# Design review of a nanobody against a bacterial peptidase M15A domain protein

An arginine, long and positively charged, stood in a loop just beyond a helix at the site addressed here. Nearby lay helical leucines and valines, and loops rich in glycine, alanine and serine. The target was a bacterial Peptidase M15A C-terminal domain-containing protein, possibly a single domain of it, and the binder was a nanobody (VHH). All structures and outcomes described here were computed, and none was measured.

Target sequence: MPKRRITEHFTMDELVFSQTALRLGIDNTPTAETQRNLVLLARFLEDVRALLGDSPLVISSGYRSPALNQRIGGSLNSAHMSGLAADFTVPAAGTVLQVCRVIERSGLGFEQLIHEFGGWVHLAIPPAGRAASRRVNSIFAGTGYMAGIRPKPTPIE

Starting nanobody: QVQLQESGGGLVQPGGSLRLSCAASGFTVDDYHLGWFRQAPGKEREFVAASLAGVPLKNYADSVKGRFTISTDNAKNTVYLQMNSLNSGDTAVYYCAAVKYPRGPLTRPEQYDYWGQGTQVTVSS

Computed backbone of the complex, before any changes:
């Protein structure tokens, strides 16, 4: 069946899909309110895609139901549970670090931008009608959240 | 004060090449997203190419991919547009533009804060 697009380049399916949810039999169906948030998120991700030269975003995580979020150890306040965050890479544009820095050095109205583990960009938007906070952090194994976009620490061998 | 000044335009035969230059002052070109746009008579200003600060990505309009190359020279604080295999559809006034904190796509002229005065490129048939 053709995937239902909610914006020019994003589908609801790719923002809701979770291999972990399928494997574990967890219902990852968003509510109507969360689906409205996912439309706003998709529109924002279109702006990110366009900023990065129309480079495709490879989404690894979007909406997470409370049950899914708990099983993967996510934060109790995760914006993923409200359909307001996505984890992605943009391989055609650059490294995760470089992509984070381009987004940080933009005027885009994100709520939160995190360089996570050297492996992906975490980007959250504010709820409808709320001003964007533009919080910027990095997190790596053993570091906790650190202010700013930072390179992954070099391992000591 | 930020200023951009294009040069290098002129008359060229189909299939020929030109290199446009855009000298910048009041800012460092490696700190800004840089774009080239063009406008033919009676048409809207159209995106040609962009160089994104902080990543190696260069973005090109479909009509110029493979023929045009955007580049920068930080020592001269200058952005270039190398134009090869020119055809009559490339005839236009070419503008360079810059923005530090874009709010949307770099293909849109309204995203850019600073503009040069333009340089004419004419491809004779």
């Amino acid at each position: 069946m053709p995937k239902r697009r909610i914006t020019e380049h994003f589908t609801m399916d790719e923002l809701v899909f979770s291999q972990t949810a399928l494997r574990l039999g967890i219902d990852n169906t968003p509510t109507a309110e969360t689906q409205r948030n996912l439309v706003l998120l998709a529109r924002f991700l279109e702006d990110v895609r366009a900023l990065l030269g129309d480079s495709p975003l490879v989404i690894s995580s979007g909406y997470r139901s409370p049950a899914l979020n708990q099983r993967i150890g996510g934060s109790l306040n995760s914006a993923h549970m409200s359909g307001l965050a996505a984890d992605f890479t943009v391989p055609a544009a650059g490294t995760v670090l470089q992509v984070c820095r381009v987004i940080e050095r933009s005027g885009l109205g994100f709520e939160q931008l995190i360089h996570e583990f050297g492996g992906w960009v975490h980007l959250a938007i504010p709820p409808a009608g709320r001003a964007a906070s533009r919080r910027v952090n990095s997190i790596f194994a053993g570091t906790g959240y650190m202010a700013g976009i930072r390179p992954k620490p070099t391992p000591i061998e | 004060q930020v200023q951009l000044q294009e040069s290098g335009g002129g008359l060229v035969q189909p299939g020929g090449s030109l290199r446009l230059s855009c000298a910048a002052s009041g800012f460092t070109v490696d700190d800004y997203h840089l774009g080239w746009f063009r406008q033919a008579p009676g048409k809207e200003r159209e995106f040609v190419a962009a160089s994104l600060a902080g990543v190696p990505l260069k973005n090109y309009a479909d009509s110029v991919k493979g023929r045009f190359t955007i580049s920068t020279d930080n020592a001269k604080n200058t952005v270039y547009l190398q134009m090869n295999s020119l055809n009559s559809g490339d005839t236009a006034v070419y503008y360079c533009a810059a923005v530090k904190y874009p709010r949307g796509p770099l293909t849109r002229p309204e995203q850019y804060d600073y503009w040069g005065q333009g340089t004419q490129v004419t491809v004779s048939s």

Numbering runs sequentially along each chain and follows no antibody scheme. In the starting model, the nanobody's CDR2 loop lay against target Leu52, Gly53, Ala93, Gln98 and Val102, while CDR3 covered target Ala50, Leu51 and the stretch from Arg105 to Gly107. Each mutant was made from the best design so far, called the parent, and compared with it.

1. The first mutant combined two CDR3 swaps, Y101D and L106F. Binder Tyr101 had rested against target Arg105 and Ser106, while binder Leu106 had only grazed target Leu51. Together the swaps were predicted to diminish binding sharply, and neither was kept. The mutant could not be placed reliably on the target. Aspartate may have been a poor substitute for a broad ring despite the nearby positive charge, or phenylalanine may have been too bulky, but the two effects could not be separated.

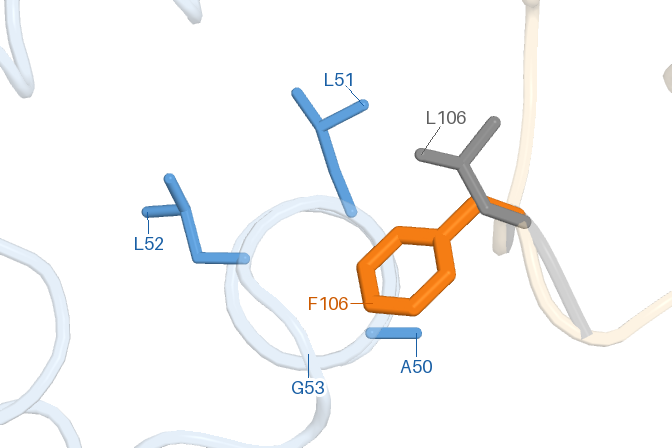
L106F, laid onto the parent's pose, with the old side chain in gray, the new one in orange, and target Ala50, Leu51, Leu52 and Gly53 in blue. Here and below, any dashes link polar atoms that lie close in one sampled model; a bond that most other predictions lack is treated as absent in the text.

2. L52P replaced the binder's Leu52 in CDR2, which had made a hydrophobic contact with the target's own Leu52. Predicted binding was greatly diminished, and the starting design remained the parent. No dependable binding arrangement emerged. Proline has less reach than leucine, lacks a backbone NH and restricts the chain, so it probably gave up the contact and may also have distorted the loop.

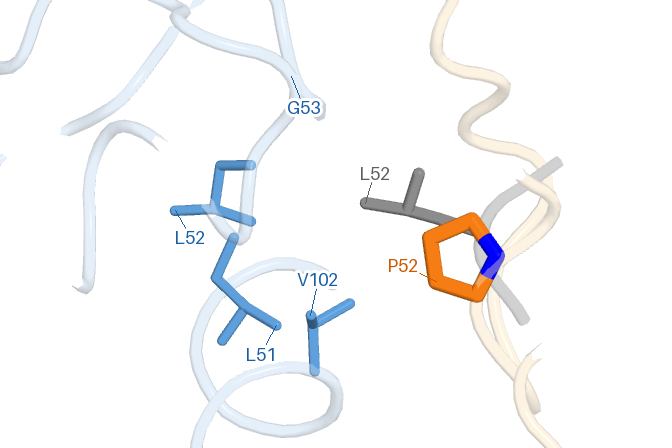
L52P beside target Leu51, Leu52, Gly53 and Val102.

3. Y101F removed the hydroxyl from binder Tyr101, the CDR3 residue lying against target Arg105 and Ser106. Binding was predicted to be essentially unchanged, so the parent kept its tyrosine. Phenylalanine met the same target residues, suggesting that the aromatic ring supplied the contact and the hydroxyl added little.

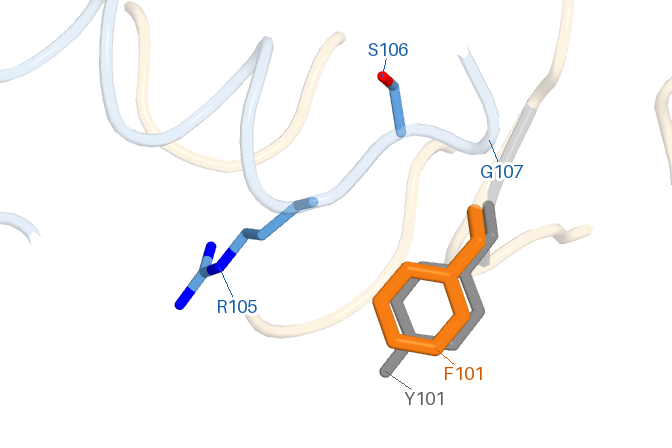
Y101F with target Arg105, Ser106 and Gly107.

4. L52I put an isomer of leucine at the CDR2 position facing target Leu52. This left predicted binding about level, and the swap was not adopted. Isoleucine held the contact with target Leu52 and also reached Val102. Set beside the proline mutant, this suggested that a hydrophobic side chain of leucine's size was sufficient, and that an added contact need not bring a gain.

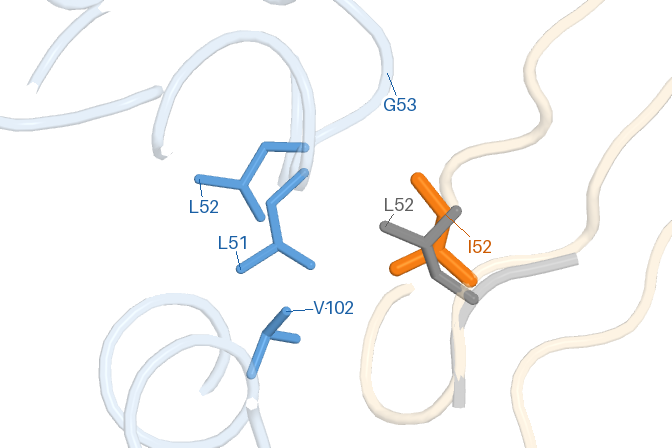
L52I among target Leu51, Leu52, Gly53 and Val102.

5. In CDR1, H33M exchanged a histidine that had only brushed target Val102 and Arg105. The swap was predicted to diminish binding and was dropped. The methionine mutant had no well-defined position on the target. Such faint original contacts did not explain the loss, although histidine may have helped support the neighboring binder loops.

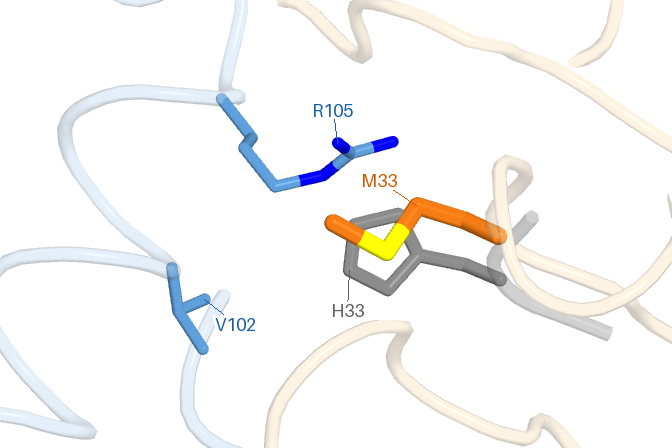
H33M near target Val102 and Arg105.

6. P105G and P109L replaced two CDR3 prolines at once. Binder Pro105 had sat against target Ala50, whereas binder Pro109 had made no lasting contact with the target. The pair was predicted to boost binding, and this mutant became the parent. Gly105 only skimmed target Ala50 and Leu51, and Leu109 still had no consistent partner, but binder Val55 in CDR2 gained contact with target Ala93. Relaxing CDR3 may have let the nanobody settle differently, though neither swap could be credited alone.

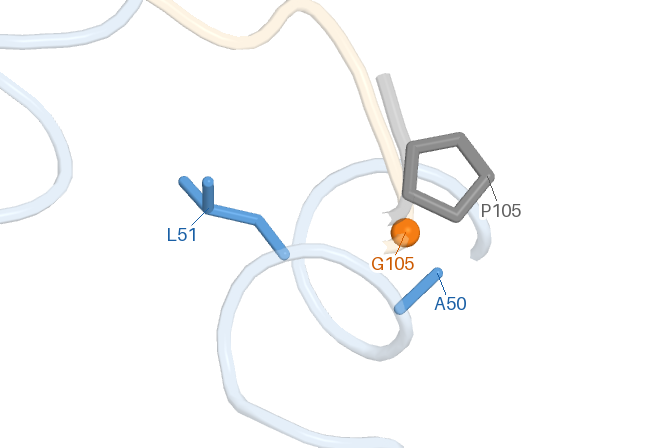
P105G next to target Ala50 and Leu51.

7. L106I altered binder Leu106, which lay in light contact with target Ala50 and Leu51. Modelled binding was diminished, and leucine stayed. Isoleucine touched the same residues just as lightly, and binder Asn59 gained a hydrogen bond to the backbone of target Gly53, so the contacts did not account for the decline. One possibility was that branching at the beta carbon, next to the backbone, suited the shape of CDR3 less well.

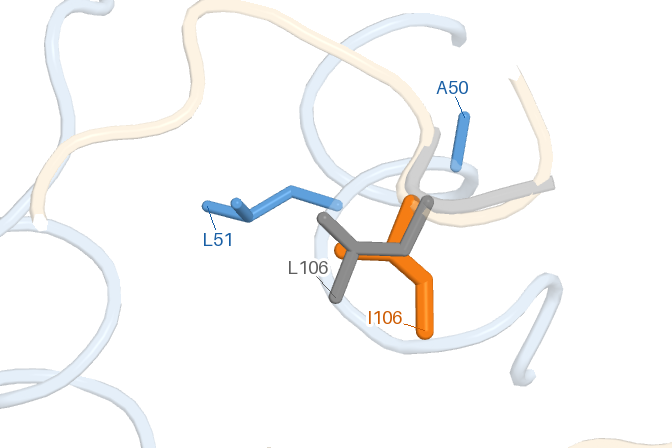
L106I alongside target Ala50 and Leu51.

8. L57N introduced a short polar amide in CDR2, where binder Leu57 had leaned on target Leu52, Gly53 and Ala93. It was predicted to diminish binding severely, leaving the parent in place. No convincing complex was obtained. Asparagine probably surrendered leucine's nonpolar contact while being too short to find compensating polar partners.

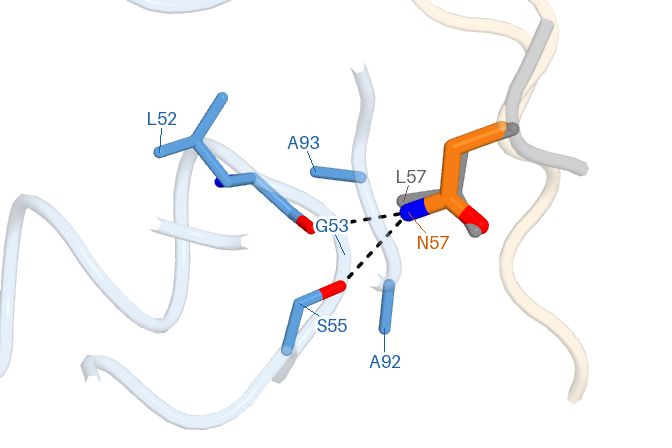
L57N with target Leu52, Gly53, Ser55, Ala92 and Ala93.

9. L52P was next applied to the parent carrying P105G and P109L, in which binder Leu52 still met target Leu52. Here too, proline greatly diminished predicted binding and was discarded. This time the mutant could be placed, and its Pro52 had lost target Leu52 and made only a glancing contact with Leu51. That supported the inference that this position needed the reach of leucine or isoleucine.

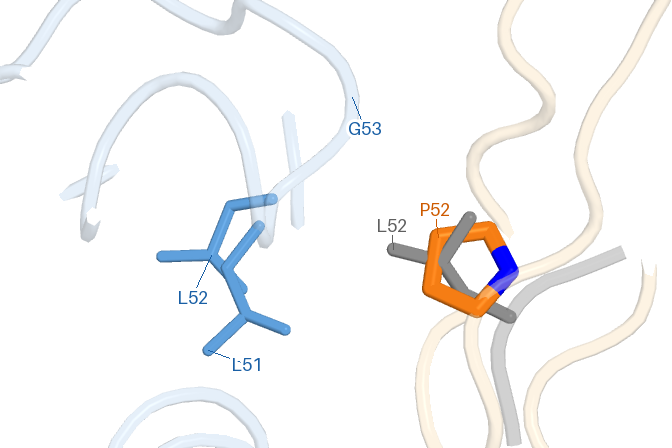
L52P near target Leu51, Leu52 and Gly53.

10. L106V shortened the CDR3 leucine at the fringe of target Ala50 and Leu51. Valine was predicted to diminish binding, and the parent stood. The faint contacts persisted, and binder Asn59 again gained a hydrogen bond to the backbone of target Gly53, leaving the loss unexplained at the interface. Valine and isoleucine are both beta-branched, so their shared outcome pointed tentatively to an effect on the binder's own loop.

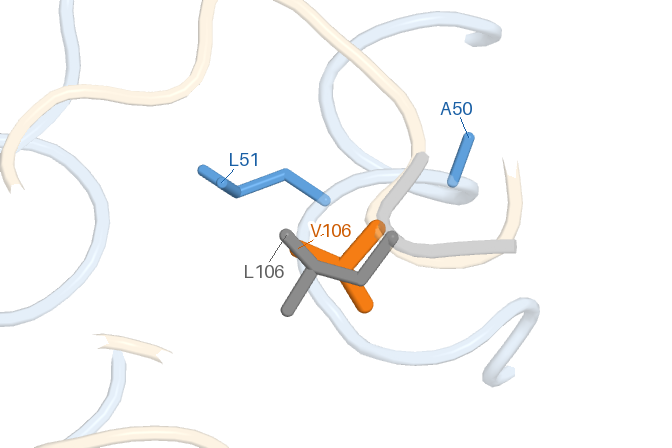
L106V beside target Ala50 and Leu51.

11. P102L changed a CDR3 proline that had nestled against target Leu51 while its backbone formed a hydrogen bond with the backbone of target Gly107. Computed binding was diminished by a wide margin, so proline was retained. The mutant yielded no trustworthy pose. The proline ring probably held the backbone in position for that bond and fitted a space that suited the longer leucine poorly.

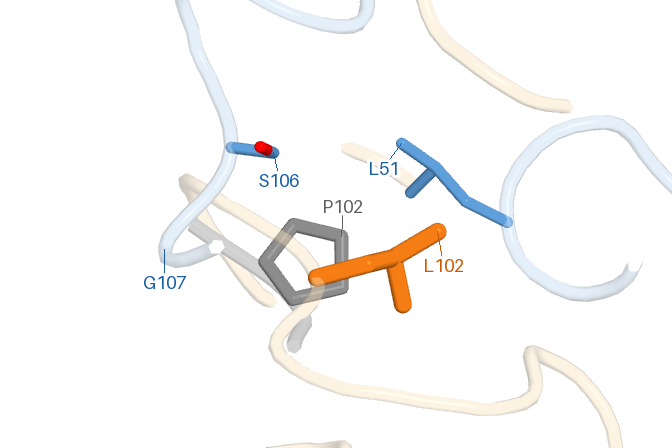
P102L, laid onto the parent's pose, with target Leu51, Ser106 and Gly107.

12. G54L added a side chain at binder Gly54, a CDR2 residue that had scarcely reached target Gln98 and Val102. This swap was predicted to boost binding and was carried forward. Leu54 lay against target Arg101, Val102 and Arg105, and binder Lys100 also came into contact with Arg105. Leucine likely filled unused space over the valine and the arginine stems, which offer nonpolar surface despite their charged tips.

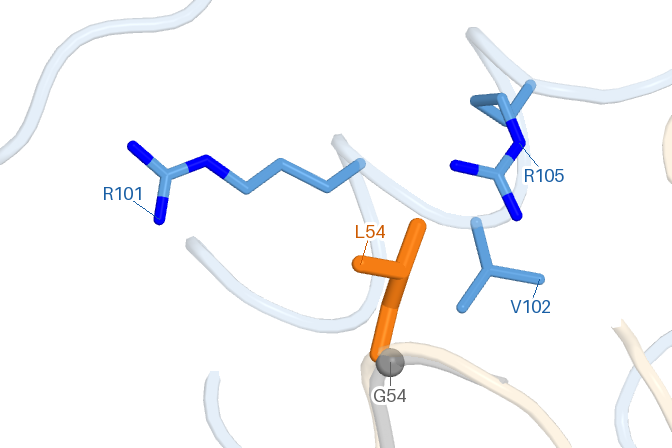
G54L with target Arg101, Val102 and Arg105.

13. L57R placed a long, charged side chain where binder Leu57 had been touching target Leu52 and Ala93. Arginine boosted predicted binding, and the mutant became the new parent. Arg57 rested on target Gly53 and Ala93 and formed hydrogen bonds to Ser55 and the Gly53 backbone. Binder Asn59 gained hydrogen bonds to target Asp54 and the Gly53 backbone, and binder Leu52 gained contact with Gly53, while binder Arg103 lost its contact with target Gly107. Unlike asparagine, arginine apparently had enough length to preserve some packing while delivering polar groups to this target loop.

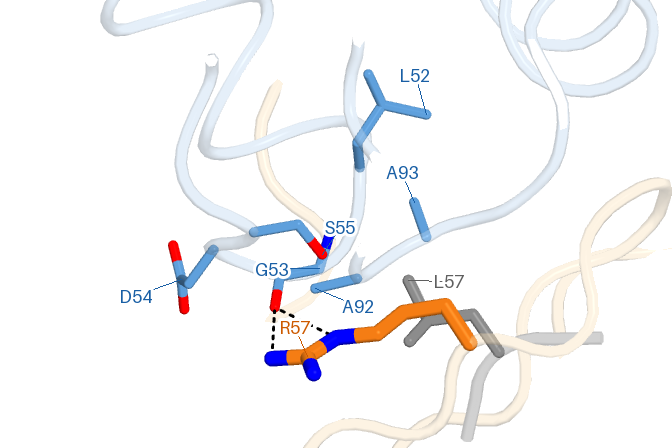
L57R among target Leu52, Gly53, Asp54, Ser55, Ala92 and Ala93.

14. K100D reversed the charge of binder Lys100 in CDR3. The lysine had lain against target Arg105 and accepted a hydrogen bond from it through its backbone, with the like charges close together. The reversal was predicted to diminish binding and was not kept. Asp100 hardly reached Arg105, the salt bridge from binder Asp31 to that arginine disappeared, and binder Leu52 lost contact with target Gly53. Lysine's long side chain seemed to contribute more through fit than it cost in repulsion, and the new negative charge may have disturbed Asp31.

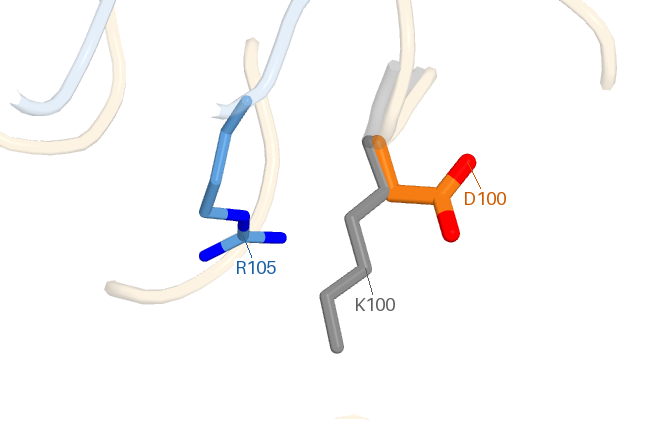
K100D next to target Arg105.

15. Y32F took the hydroxyl off binder Tyr32, a CDR1 residue in marginal contact with target Arg105. Predicted binding held about steady, and the parent was retained. Phenylalanine stayed just as peripheral to the arginine, suggesting that the hydroxyl had little role at the interface.

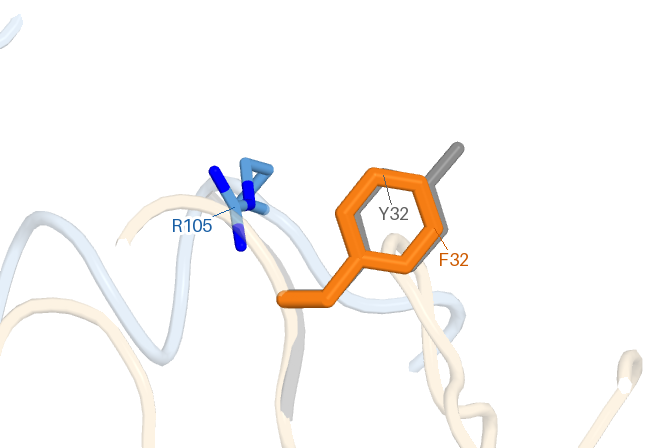
Y32F near target Arg105.

The best design overall was mutant 13, which carried G54L, L57R, P105G and P109L. Together these swaps were predicted to boost binding greatly over the starting nanobody, and the interface was modelled with confidence.

Final nanobody: QVQLQESGGGLVQPGGSLRLSCAASGFTVDDYHLGWFRQAPGKEREFVAASLALVPRKNYADSVKGRFTISTDNAKNTVYLQMNSLNSGDTAVYYCAAVKYPRGGLTRLEQYDYWGQGTQVTVSS

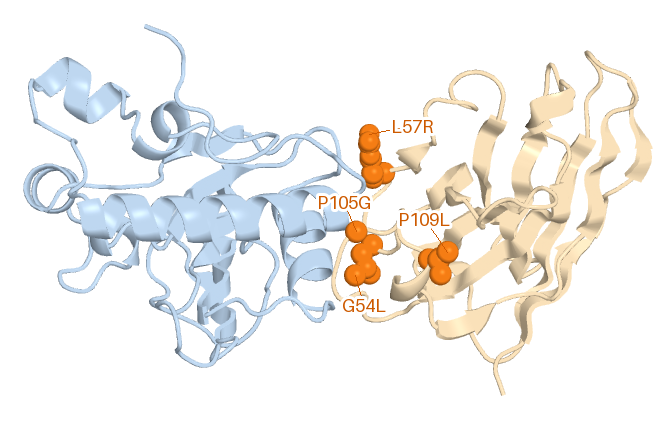
The whole final complex, with the target in pale blue, the binder in pale orange and the side chains that differ from the start as orange spheres.

The predictions favored a binder whose CDR2 combined hydrophobic cover with polar reach. Binder position 52 suited leucine or isoleucine against target Leu52, and position 54 suited leucine over target Arg101, Val102 and Arg105. Binder Val55 covered target Ala93, Gln98 and Val102, with binder Pro56 against target Gly94, although neither was varied. Arginine was the preferred side chain at binder position 57, where it joined Asn59 in hydrogen bonding to the target loop from Gly53 to Ser55.

Around target Arg105, the favored arrangement was a salt bridge from binder Asp31, the long side chain and backbone of Lys100, and an aromatic ring at position 101, either tyrosine or phenylalanine. Binder Pro102 tied CDR3 to target Leu51 and Gly107, while binder Gly105 and Leu109 were supported only as a pair.

On the binder, the predictions argued against proline at 52, asparagine at 57, methionine at 33, leucine at 102 and beta-branched residues at 106. They also gave no support to adding acids in CDR3 merely because target Arg105 was close: aspartate diminished predicted binding at position 100 alone, and at 101 when combined with L106F.